# Mutating an antibody Fv against a Panacea domain-containing protein

The target, a Panacea domain-containing protein from Megamonas funiformis (possibly a single domain of it): MKYSALDIVHYIITYSCEMNMRITNLRLQKLLYFIQQEYLKDYGKPLFFDDICAWKYGPVVPNVYYIYSGYGGLPILNKYESNLPNEIKKIY

The starting antibody Fv: VH: EVQLVESGGGLVQPGGSLRLSCAASGFTISNAIMHWVRQAPGKGLEWVAYIMVDADYTSYADSVKGRFTISADTSKNTAYLQMNSLRAEDTAVYYCARLEFPLTPNTGPYLAYWGQGTLVTVSS VL: DIQMTQSPSSLSASVGDRVTITCRASQSIYNYLAWYQQKPGKAPKLLIYSASTLQSGVPSRFSGSRSGTDFTLTISSLQPEDFATYYCQQLYNSASSTFGQGTKVEIK

Co-folded model of the target and the binder:
């Protein structure tokens, strides 16, 4: 199964909000980078197919940044229905 | 009041160039995501490009990659579309639009604010 | 690329009719879909965002719904000012913010 970065993000944001762990757009980007690198190390293939770009302030998945740009530096407060398998969820 | 006013359209020969402007008022484009959308006569809407101004990040439709460049000048509160190597199929009304992001849960972005468009005709 | 297949391409209806327009996405786009109305010579106007949320100032006779990758715009009782062309747009993948081909609604 191929995942988009947004599939992973929907889970991360929902879990973070349920655990009262505030997450901002830029922190989300750093976490996406970390998760992808750990998955590559463990499985030899990427978790999500989106490219990670090098921006001035660090690694960014442009489509994820785009979707949450309206928050600016504020915590993202949202809840999504996640369709990720349990083995993928434990990476976070 | 948010307003977007396009300008710079006109008649140009194939292979020529034009620069379109999108003058914004009622908001500051420095934090905005600006889009260009075009519509050929009698045809549907076609997305062309966007710029995330604060990130200086751009994205283009395949049909215009390498020929068109979107940019912004925050001091003039204006977005631009530089169109080079124009072809007959680029003939269209060109709209600029601003992306809107609701902060309410379970929502996504949309294009709420549109200019009235500027006509580009590419003809020999 | 995400393909948006809009149907029908045109329809004729009478004032008071219920009108239904559909868009199908070639893959999941969640609720990242907007509906626009465009009258001749005018810029598009946003009607619905996030698949089903009515934009402020849009009459309540307009509604949107989602079932999986199928999206529907409904006009519950068509009015004379509603004859226009309607477009859907996916905003899930920002690199190809793809529109449907449009539906022209004509009054009989």
């Amino acid at each position: 199964m191929k995942y988009s970065a947004l599939d992973i993000v929907h889970y991360i944001i929902t879990y973070s909000c349920e655990m009262n762990m505030r997450i901002t757009n830029l922190r989300l980007q750093k976490l996406l980078y970390f998760i992808q690198q750990e998955y590559l190390k463990d499985y030899g293939k990427p978790l999500f197919f989106d490219d990670i770009c090098a921006w001035k302030y660090g690694p960014v998945v442009p489509n994820v940044y785009y979707i949450y740009s309206g928050y600016g530096g504020l915590p993202i407060l949202n809840k999504y229905e996640s369709n990720l398998p349990n083995e993928i969820k434990k990476i976070y | 009041e948010v307003q977007l006013v396009e300008s710079g359209g006109g008649l140009v020969q194939p292979g020529g160039s034009l620069r379109l402007s999108c003058a914004a008022s009622g908001f500051t484009i420095s934090n905005a995501i600006m889009h260009w959308v075009r519509q050929a006569p009698g045809k549907g809407l076609e997305w062309v490009a966007y710029i995330m101004v604060d990130a200086d990040y751009t994205s283009y439709a395949d049909s215009v990659k390498g020929r068109f460049t979107i940019s912004a000048d925050t001091s003039k509160n204006t977005a631009y579309l530089q169109m080079n190597s124009l072809r007959a199929e680029d003939t269209a009304v060109y709209y600029c639009a601003r992306l809107e992001f609701p902060l309410t849960p379970n929502t996504g972005p949309y294009l709420a604010y549109w200019g009235q468009g500027t006509l580009v005709t590419v003809s020999s | 690329d995400i393909q948006m297949t809009q149907s029908p391409s045109s329809l004729s209806a009478s004032v008071g009719d219920r009108v239904t327009i559909t868009c199908r996405a070639s893959q999941s786009i969640y609720n990242y879909l907007a509906w626009y109305q465009q009258k001749p010579g005018k810029a598009p106007k946003l009607l619905i965002y996030s698949a089903s949320t009515l934009q402020s100032g849009v009459p309540s006779r307009f509604s949107g719904s989602r079932s999986g990758t199928d999206f529907t715009l409904t006009i519950s009782s068509l009015q004379p000012e509603d004859f226009a062309t309607y477009y859907c747009q996916q905003l899930y993948n920002s690199a190809s913010s793809t529109f449907g081909q449009g539906t022209k609604v004509e009054i009989k």

The site is largely helical, taking in target L6, D7 and H10 and the stretch from P62 to Y71. Loops supply S4, W55 and residues between I76 and E81. At the start, the heavy chain (HC) gathers around target Y66 and extends CDR-H3 toward Y71 and N78, while the light chain (LC) covers the N-terminal region and N63.

Binder residues carry HC or LC, and unprefixed residues belong to the target. Numbering runs sequentially along each chain, without an antibody numbering scheme. All structures and binding outcomes here are computed predictions, not measurements. Each round mutates the incumbent, the best design so far, and is compared with it.

## Round 1

HC I33 in CDR-H1 packs against Y66, and HC P109 in CDR-H3 against I67. What follows from I to L at position 33 together with P to I at position 109?

Result: The pair comes out behind in the prediction and is dropped. HC L33 still meets Y66, but HC I109 shifts from I67 to Y66. HC F101 loses S69, and HC L103 loses its backbone hydrogen bond to Y71. Removing the proline may reshape CDR-H3, though neither mutation is tested alone.

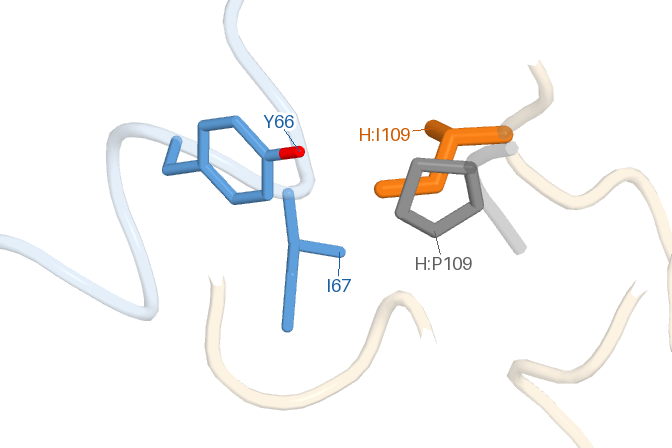
HC P to I at position 109 beside target Y66 and I67, with the old side chain gray, the new one orange and target residues blue. Only one of the repeated predictions is pictured each time, with dashes for its possible hydrogen bonds; a bond that most other predictions lack is treated as absent in the text.

## Round 2

HC Y50 in CDR-H2 rests against the ring of Y66. How does the design fare with Y to D at position 50?

Result: It falls far behind in the prediction, so the incumbent stays. No reliable binding arrangement emerges. A short, charged side chain is probably a poor substitute for a broad ring in this aromatic cluster.

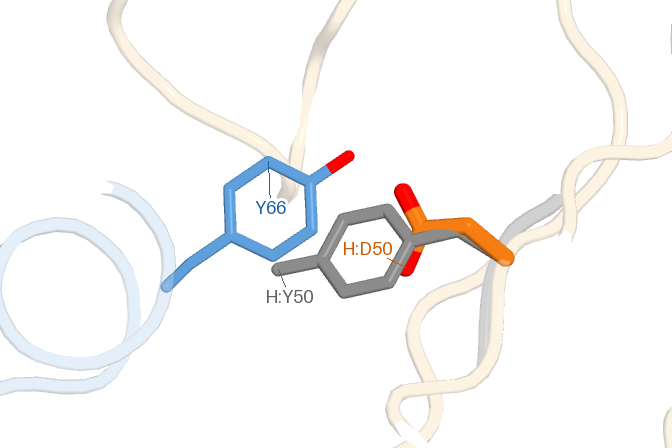
HC Y to D at position 50, with target Y66.

## Round 3

LC Y32 in CDR-L1 hydrogen-bonds to H10 and packs against I67. What does Y to N at position 32 do?

Result: The prediction puts this mutant far behind, and it is discarded. The model cannot place it on the target with confidence. Asparagine can form hydrogen bonds, but likely lacks the reach and surface to serve both H10 and I67.

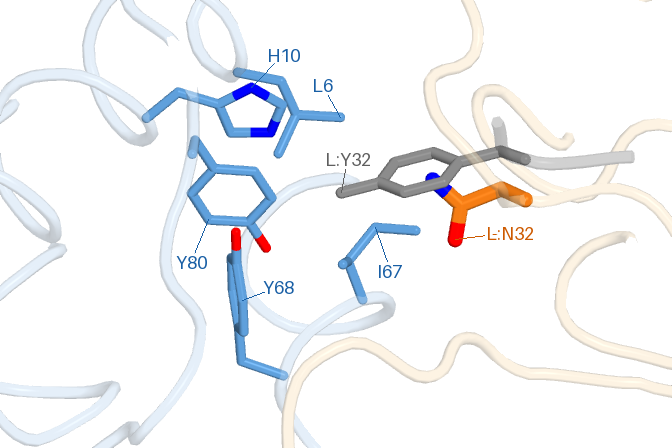
LC Y to N at position 32, with target L6, H10, I67, Y68 and Y80.

## Round 4

LC Y30 in CDR-L1 hydrogen-bonds to D7 and lies against H10. LC Y92 in CDR-L3 hydrogen-bonds to S4, packs against L6 and makes a backbone bond to N63. What happens with Y to G at position 30 and Y to F at position 92?

Result: The double mutant comes out far behind in the prediction and is set aside. Its placement is too uncertain to read contacts from. Glycine removes a whole side chain and phenylalanine a hydroxyl, plausibly loosening the modelled hold on the N-terminal region, but their shares cannot be separated.

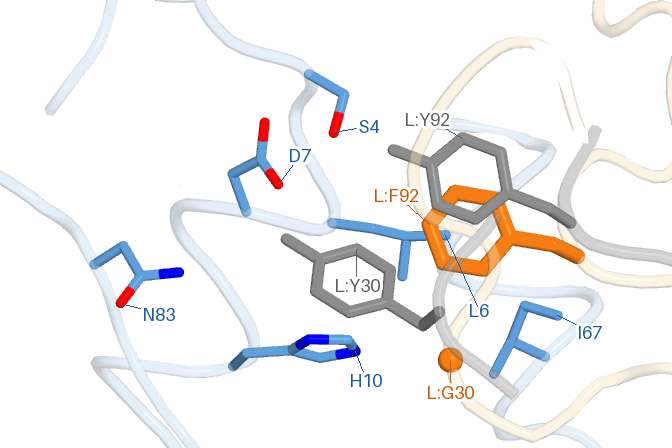
LC Y to G at position 30 and Y to F at position 92, with target S4, L6, D7, H10 and I67.

## Round 5

LC L91 in CDR-L3 only grazes Y66 and I67. What is the effect of L to H at position 91?

Result: This design comes out ahead in the prediction and becomes the incumbent. LC H91 hydrogen-bonds to Y66. The gain probably arises because an imidazole offers this tyrosine a polar partner, which leucine's side chain cannot.

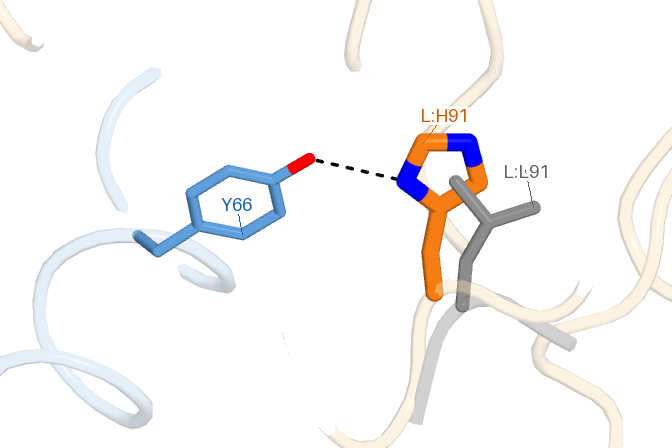
LC L to H at position 91, with target Y66.

## Round 6

In the incumbent, HC F101 in CDR-H3 packs against G70. Does F to P at position 101 change the standing?

Result: The two are about level in the prediction, and the incumbent keeps its phenylalanine. HC P101 also covers G70, although HC L103 loses its packing and backbone bond with Y71. The small ring seems sufficient against glycine, and the Y71 losses carry no evident cost.

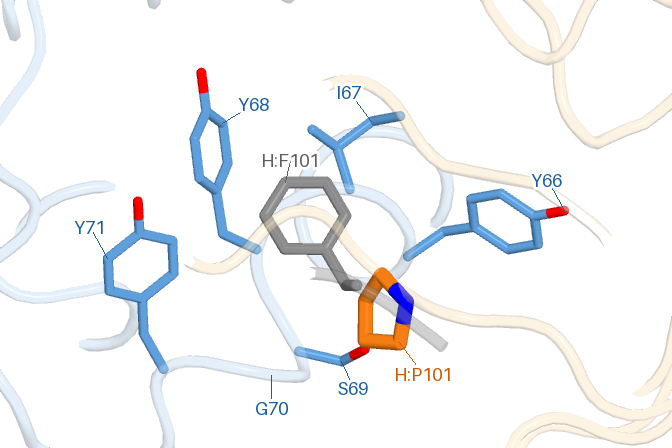
HC F to P at position 101, with target Y66 through Y71.

## Round 7

HC Y57 in CDR-H2 packs against W55 and P62, while LC Y30 engages D7 and H10. How do HC Y to V at position 57 and LC Y to N at position 30 fare together?

Result: They land far behind in the prediction, and neither is kept. HC V57 retains W55 but not P62. LC N30 packs against H10 and hydrogen-bonds to it, but misses D7. Shorter side chains apparently cannot span the same partners, though either mutation could account for most of the drop.

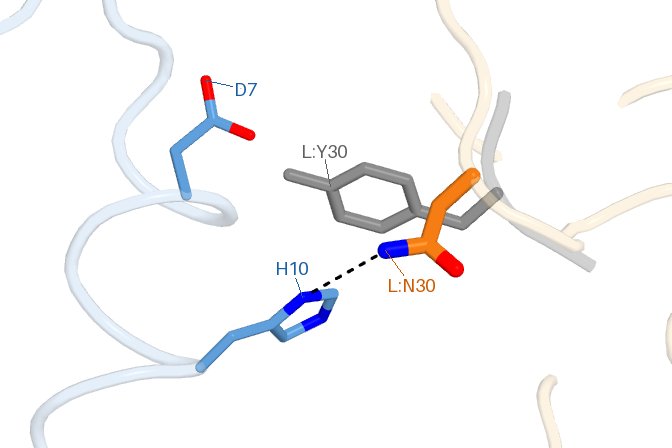
LC Y to N at position 30, with target D7 and H10.

## Round 8

HC L103 in CDR-H3 packs against G70 and Y71 and makes a backbone hydrogen bond to Y71. What comes of L to P at position 103?

Result: The mutant moves ahead in the prediction and takes over as incumbent. HC P103 has no consistent contact with the target. Elsewhere, LC Y30 gains packing against D7 and E81, and framework residue LC R66 forms a salt bridge with E81. Proline may constrain the loop so that the whole Fv seats differently, but the local contacts do not explain the gain.

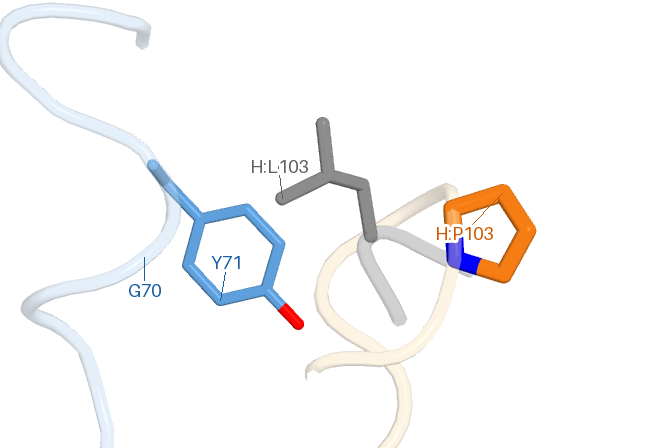
HC L to P at position 103, with target G70 and Y71.

## Round 9

LC S94 in CDR-L3 hydrogen-bonds to N63 through both backbone and side chain, and packs against Y66. Where does S to A at position 94 leave the design?

Result: It roughly ties in the prediction, and serine stays. LC A94 preserves the backbone bond and the Y66 packing, while LC Y30 stops packing against D7. The serine hydroxyl's bond to N63 appears to add little.

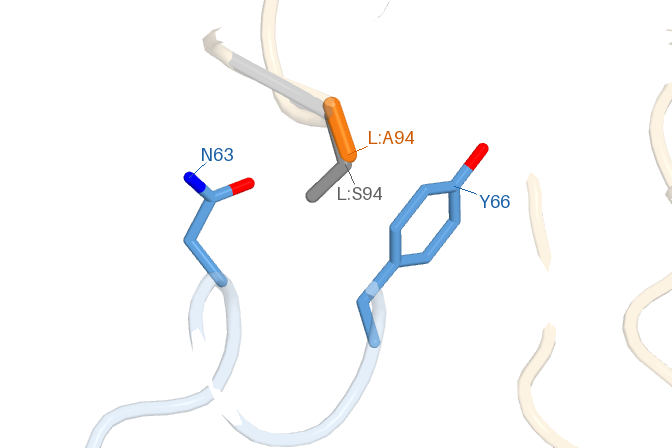
LC S to A at position 94, with target N63 and Y66.

## Round 10

LC Y32 now packs against L6, H10 and I67 and hydrogen-bonds to H10. What about Y to R at position 32?

Result: Arginine comes out behind in the prediction and is not adopted. LC R32 keeps L6, I67 and the hydrogen bond, but no longer packs against H10, and LC Y30 loses its packing on D7. Arginine's length may preserve what asparagine could not, while still falling short of an aromatic face against histidine.

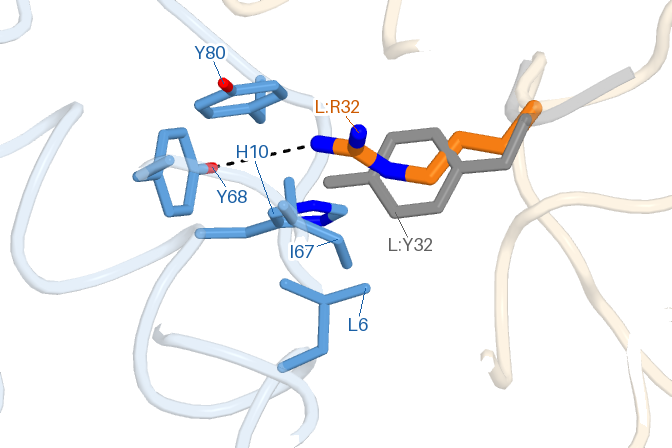
LC Y to R at position 32, with target L6, H10, I67, Y68 and Y80.

## Round 11

HC Y50 still lies against Y66. How does Y to K at position 50 compare?

Result: In the prediction it trails far behind, leaving the incumbent in place. HC K50 finds no lasting partner on the target, and HC H35 loses both its hydrogen bond and its packing with Y66. Since either charge fares badly here, the neutral ring probably helps organize the pocket around Y66.

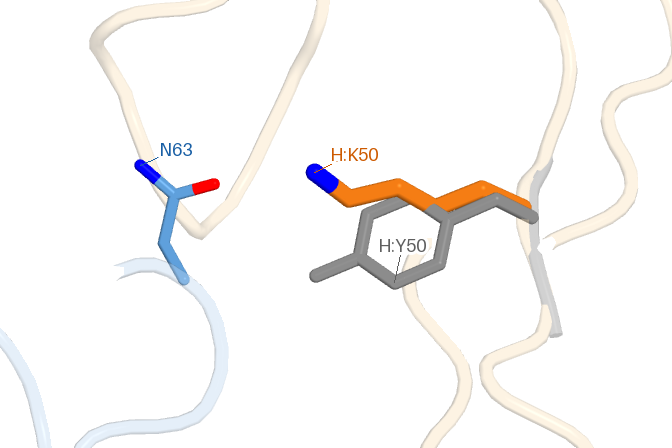
HC Y to K at position 50, with target N63 and the old binder laid onto the new pose.

## Round 12

In CDR-H3, HC N106 makes a backbone hydrogen bond to N78, which HC T107 just brushes. What happens with N to T at position 106 and T to G at position 107?

Result: The pair comes out ahead in the prediction, and both mutations enter the incumbent. HC T106 only skims N78 and Y80, and HC G107 makes no persistent contact. Nearby, HC P105 gains packing against Y68 and a backbone hydrogen bond to Y80. The loop seems to settle into a better fit, though this round alone cannot say which mutation allows it.

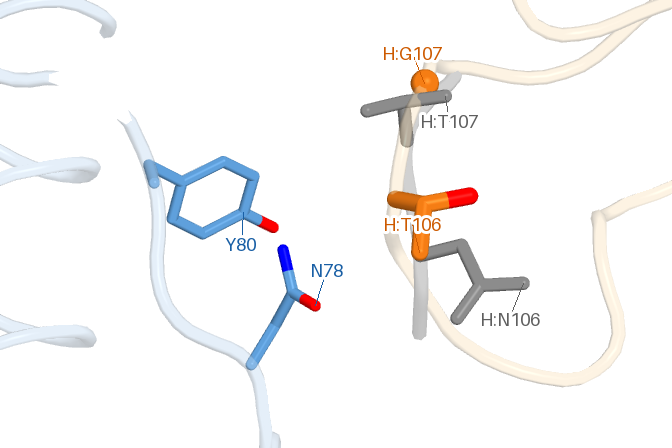
HC N to T at position 106 and T to G at position 107, with target N78 and Y80.

## Round 13

LC Y30 hydrogen-bonds to D7 and packs against H10 and E81, while LC Y32 contacts L6, H10 and I67. What follows from Y to H at position 30 with Y to R at position 32?

Result: This combination finishes behind in the prediction and is dropped. LC H30 keeps only H10. LC R32 hydrogen-bonds to H10 and Y68 and packs against I67, but leaves L6. HC F101 also loses I67, and HC P105 its backbone bond to N78. The new bond to Y68 apparently cannot offset these losses. Arginine already trailed alone, so histidine's share is unclear.

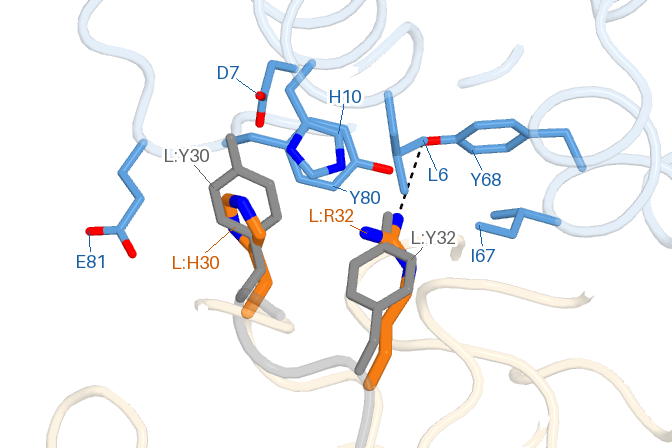
LC Y to H at position 30 and Y to R at position 32, with target L6, D7, H10, I67, Y68 and E81.

## Round 14

HC T106 lies in slight contact with N78 and Y80. What does T to N at position 106, restoring the original residue, do?

Result: The prediction shows little difference, and threonine remains. HC N106 merely grazes N78. This suggests that the gain in round 12 comes mainly from HC G107, perhaps because glycine permits backbone angles that threonine resists.

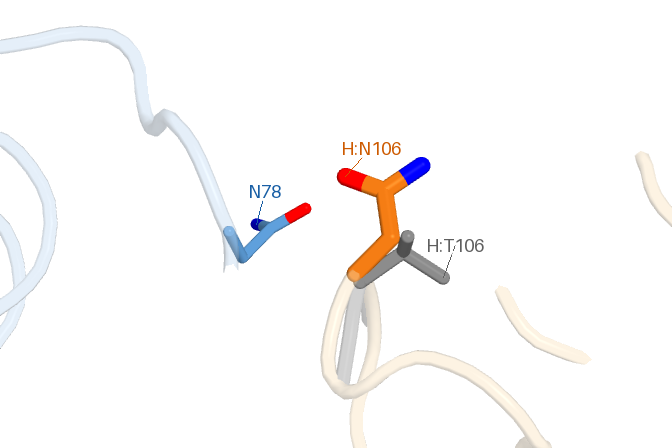
HC T to N at position 106, with target N78.

## Round 15

HC L99 in CDR-H3 packs against Y66. LC Y92 hydrogen-bonds to S4 and D7, packs against L6 and makes a backbone bond to N63. How do HC L to Y at position 99 and LC Y to E at position 92 fare?

Result: Together they come out far behind in the prediction, and both are discarded. HC Y99 packs against Y66 and I67 and hydrogen-bonds to their backbone. LC E92 keeps L6 and N63 but loses S4 and D7. HC D54 gains bonds to target K56 and Y57, and HC F101 trades G70 for Y68. HC P102 loses its backbone bond to Y71, and HC P105 leaves Y68. Glutamate may be repelled by D7, or the bulkier tyrosine may displace CDR-H3; the pairing leaves this unresolved.

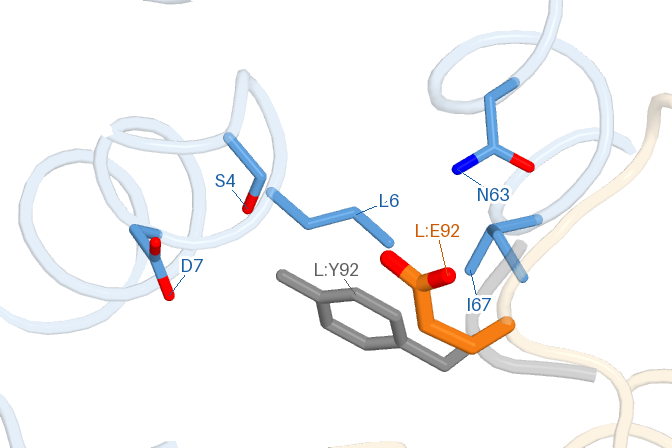
LC Y to E at position 92, with target S4, L6, D7, N63 and I67.

## Round 16

HC Y57 packs against W55 and P62. HC P105 packs against Y68, Y71 and I76, with backbone bonds to N78 and Y80. What results from Y to E at position 57 and P to W at position 105?

Result: The mutant comes out behind in the prediction, so the incumbent stands. HC E57 packs against W55 and hydrogen-bonds to it, but loses P62. HC W105 keeps the proline's contacts and adds P75 and L77. The extra surface may be outweighed by losing P62 or proline's rigidity, but neither mutation is isolated.

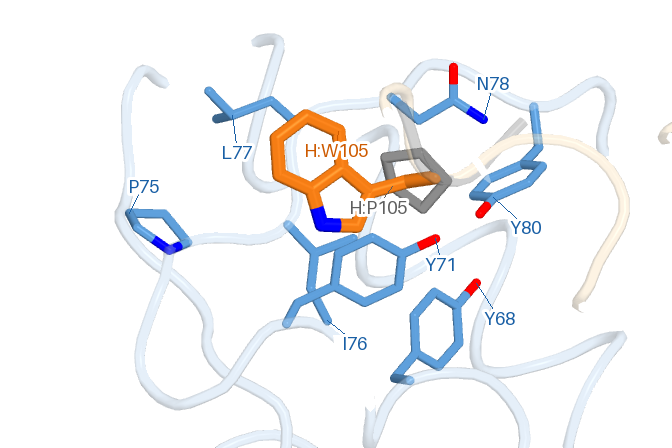
HC P to W at position 105, with target Y68, Y71, P75, I76, L77, N78 and Y80.

## The overall best design

The best design dates from round 12. It carries LC L to H at position 91, plus HC L to P at position 103, N to T at position 106 and T to G at position 107. It comes out far ahead of the start in the prediction, with a confidently modelled interface.

Its sequence: VH: EVQLVESGGGLVQPGGSLRLSCAASGFTISNAIMHWVRQAPGKGLEWVAYIMVDADYTSYADSVKGRFTISADTSKNTAYLQMNSLRAEDTAVYYCARLEFPPTPTGGPYLAYWGQGTLVTVSS VL: DIQMTQSPSSLSASVGDRVTITCRASQSIYNYLAWYQQKPGKAPKLLIYSASTLQSGVPSRFSGSRSGTDFTLTISSLQPEDFATYYCQQHYNSASSTFGQGTKVEIK

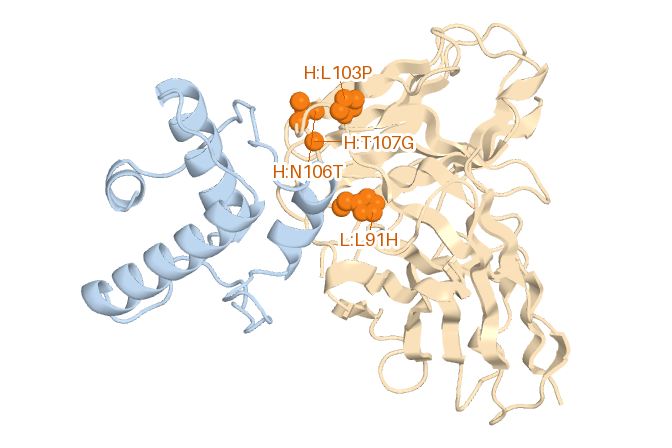
The whole final complex, with the target pale blue, the binder pale orange and side chains that differ from the start as orange spheres.

## What this target wants from a binder

The predictions favor enclosing target Y66 with nonpolar and aromatic side chains, including HC I33, Y50, M52 and L99, while HC H35 and LC H91 supply hydrogen bonds. Next door, HC Y57 spans W55 and P62, and both designs that replace it trail, though each carries another mutation.

Around target S4, L6, D7 and H10, the predictions favor tyrosines at LC positions 30, 32 and 92, which combine ring packing with hydrogen bonding. The evidence is most direct at position 32, the only one of them mutated alone.

In CDR-H3, loop shape appears to matter more than added bulk. HC P103 and G107 are favored without steady contacts of their own, while HC P105 fits against Y68, Y71 and I76. HC positions 101 and 106 and LC position 94 tolerate the substitutions tried.

The predictions argue against a charge at HC position 50, against shortening or charging the LC tyrosines, and against assuming that additional contacts mean tighter binding.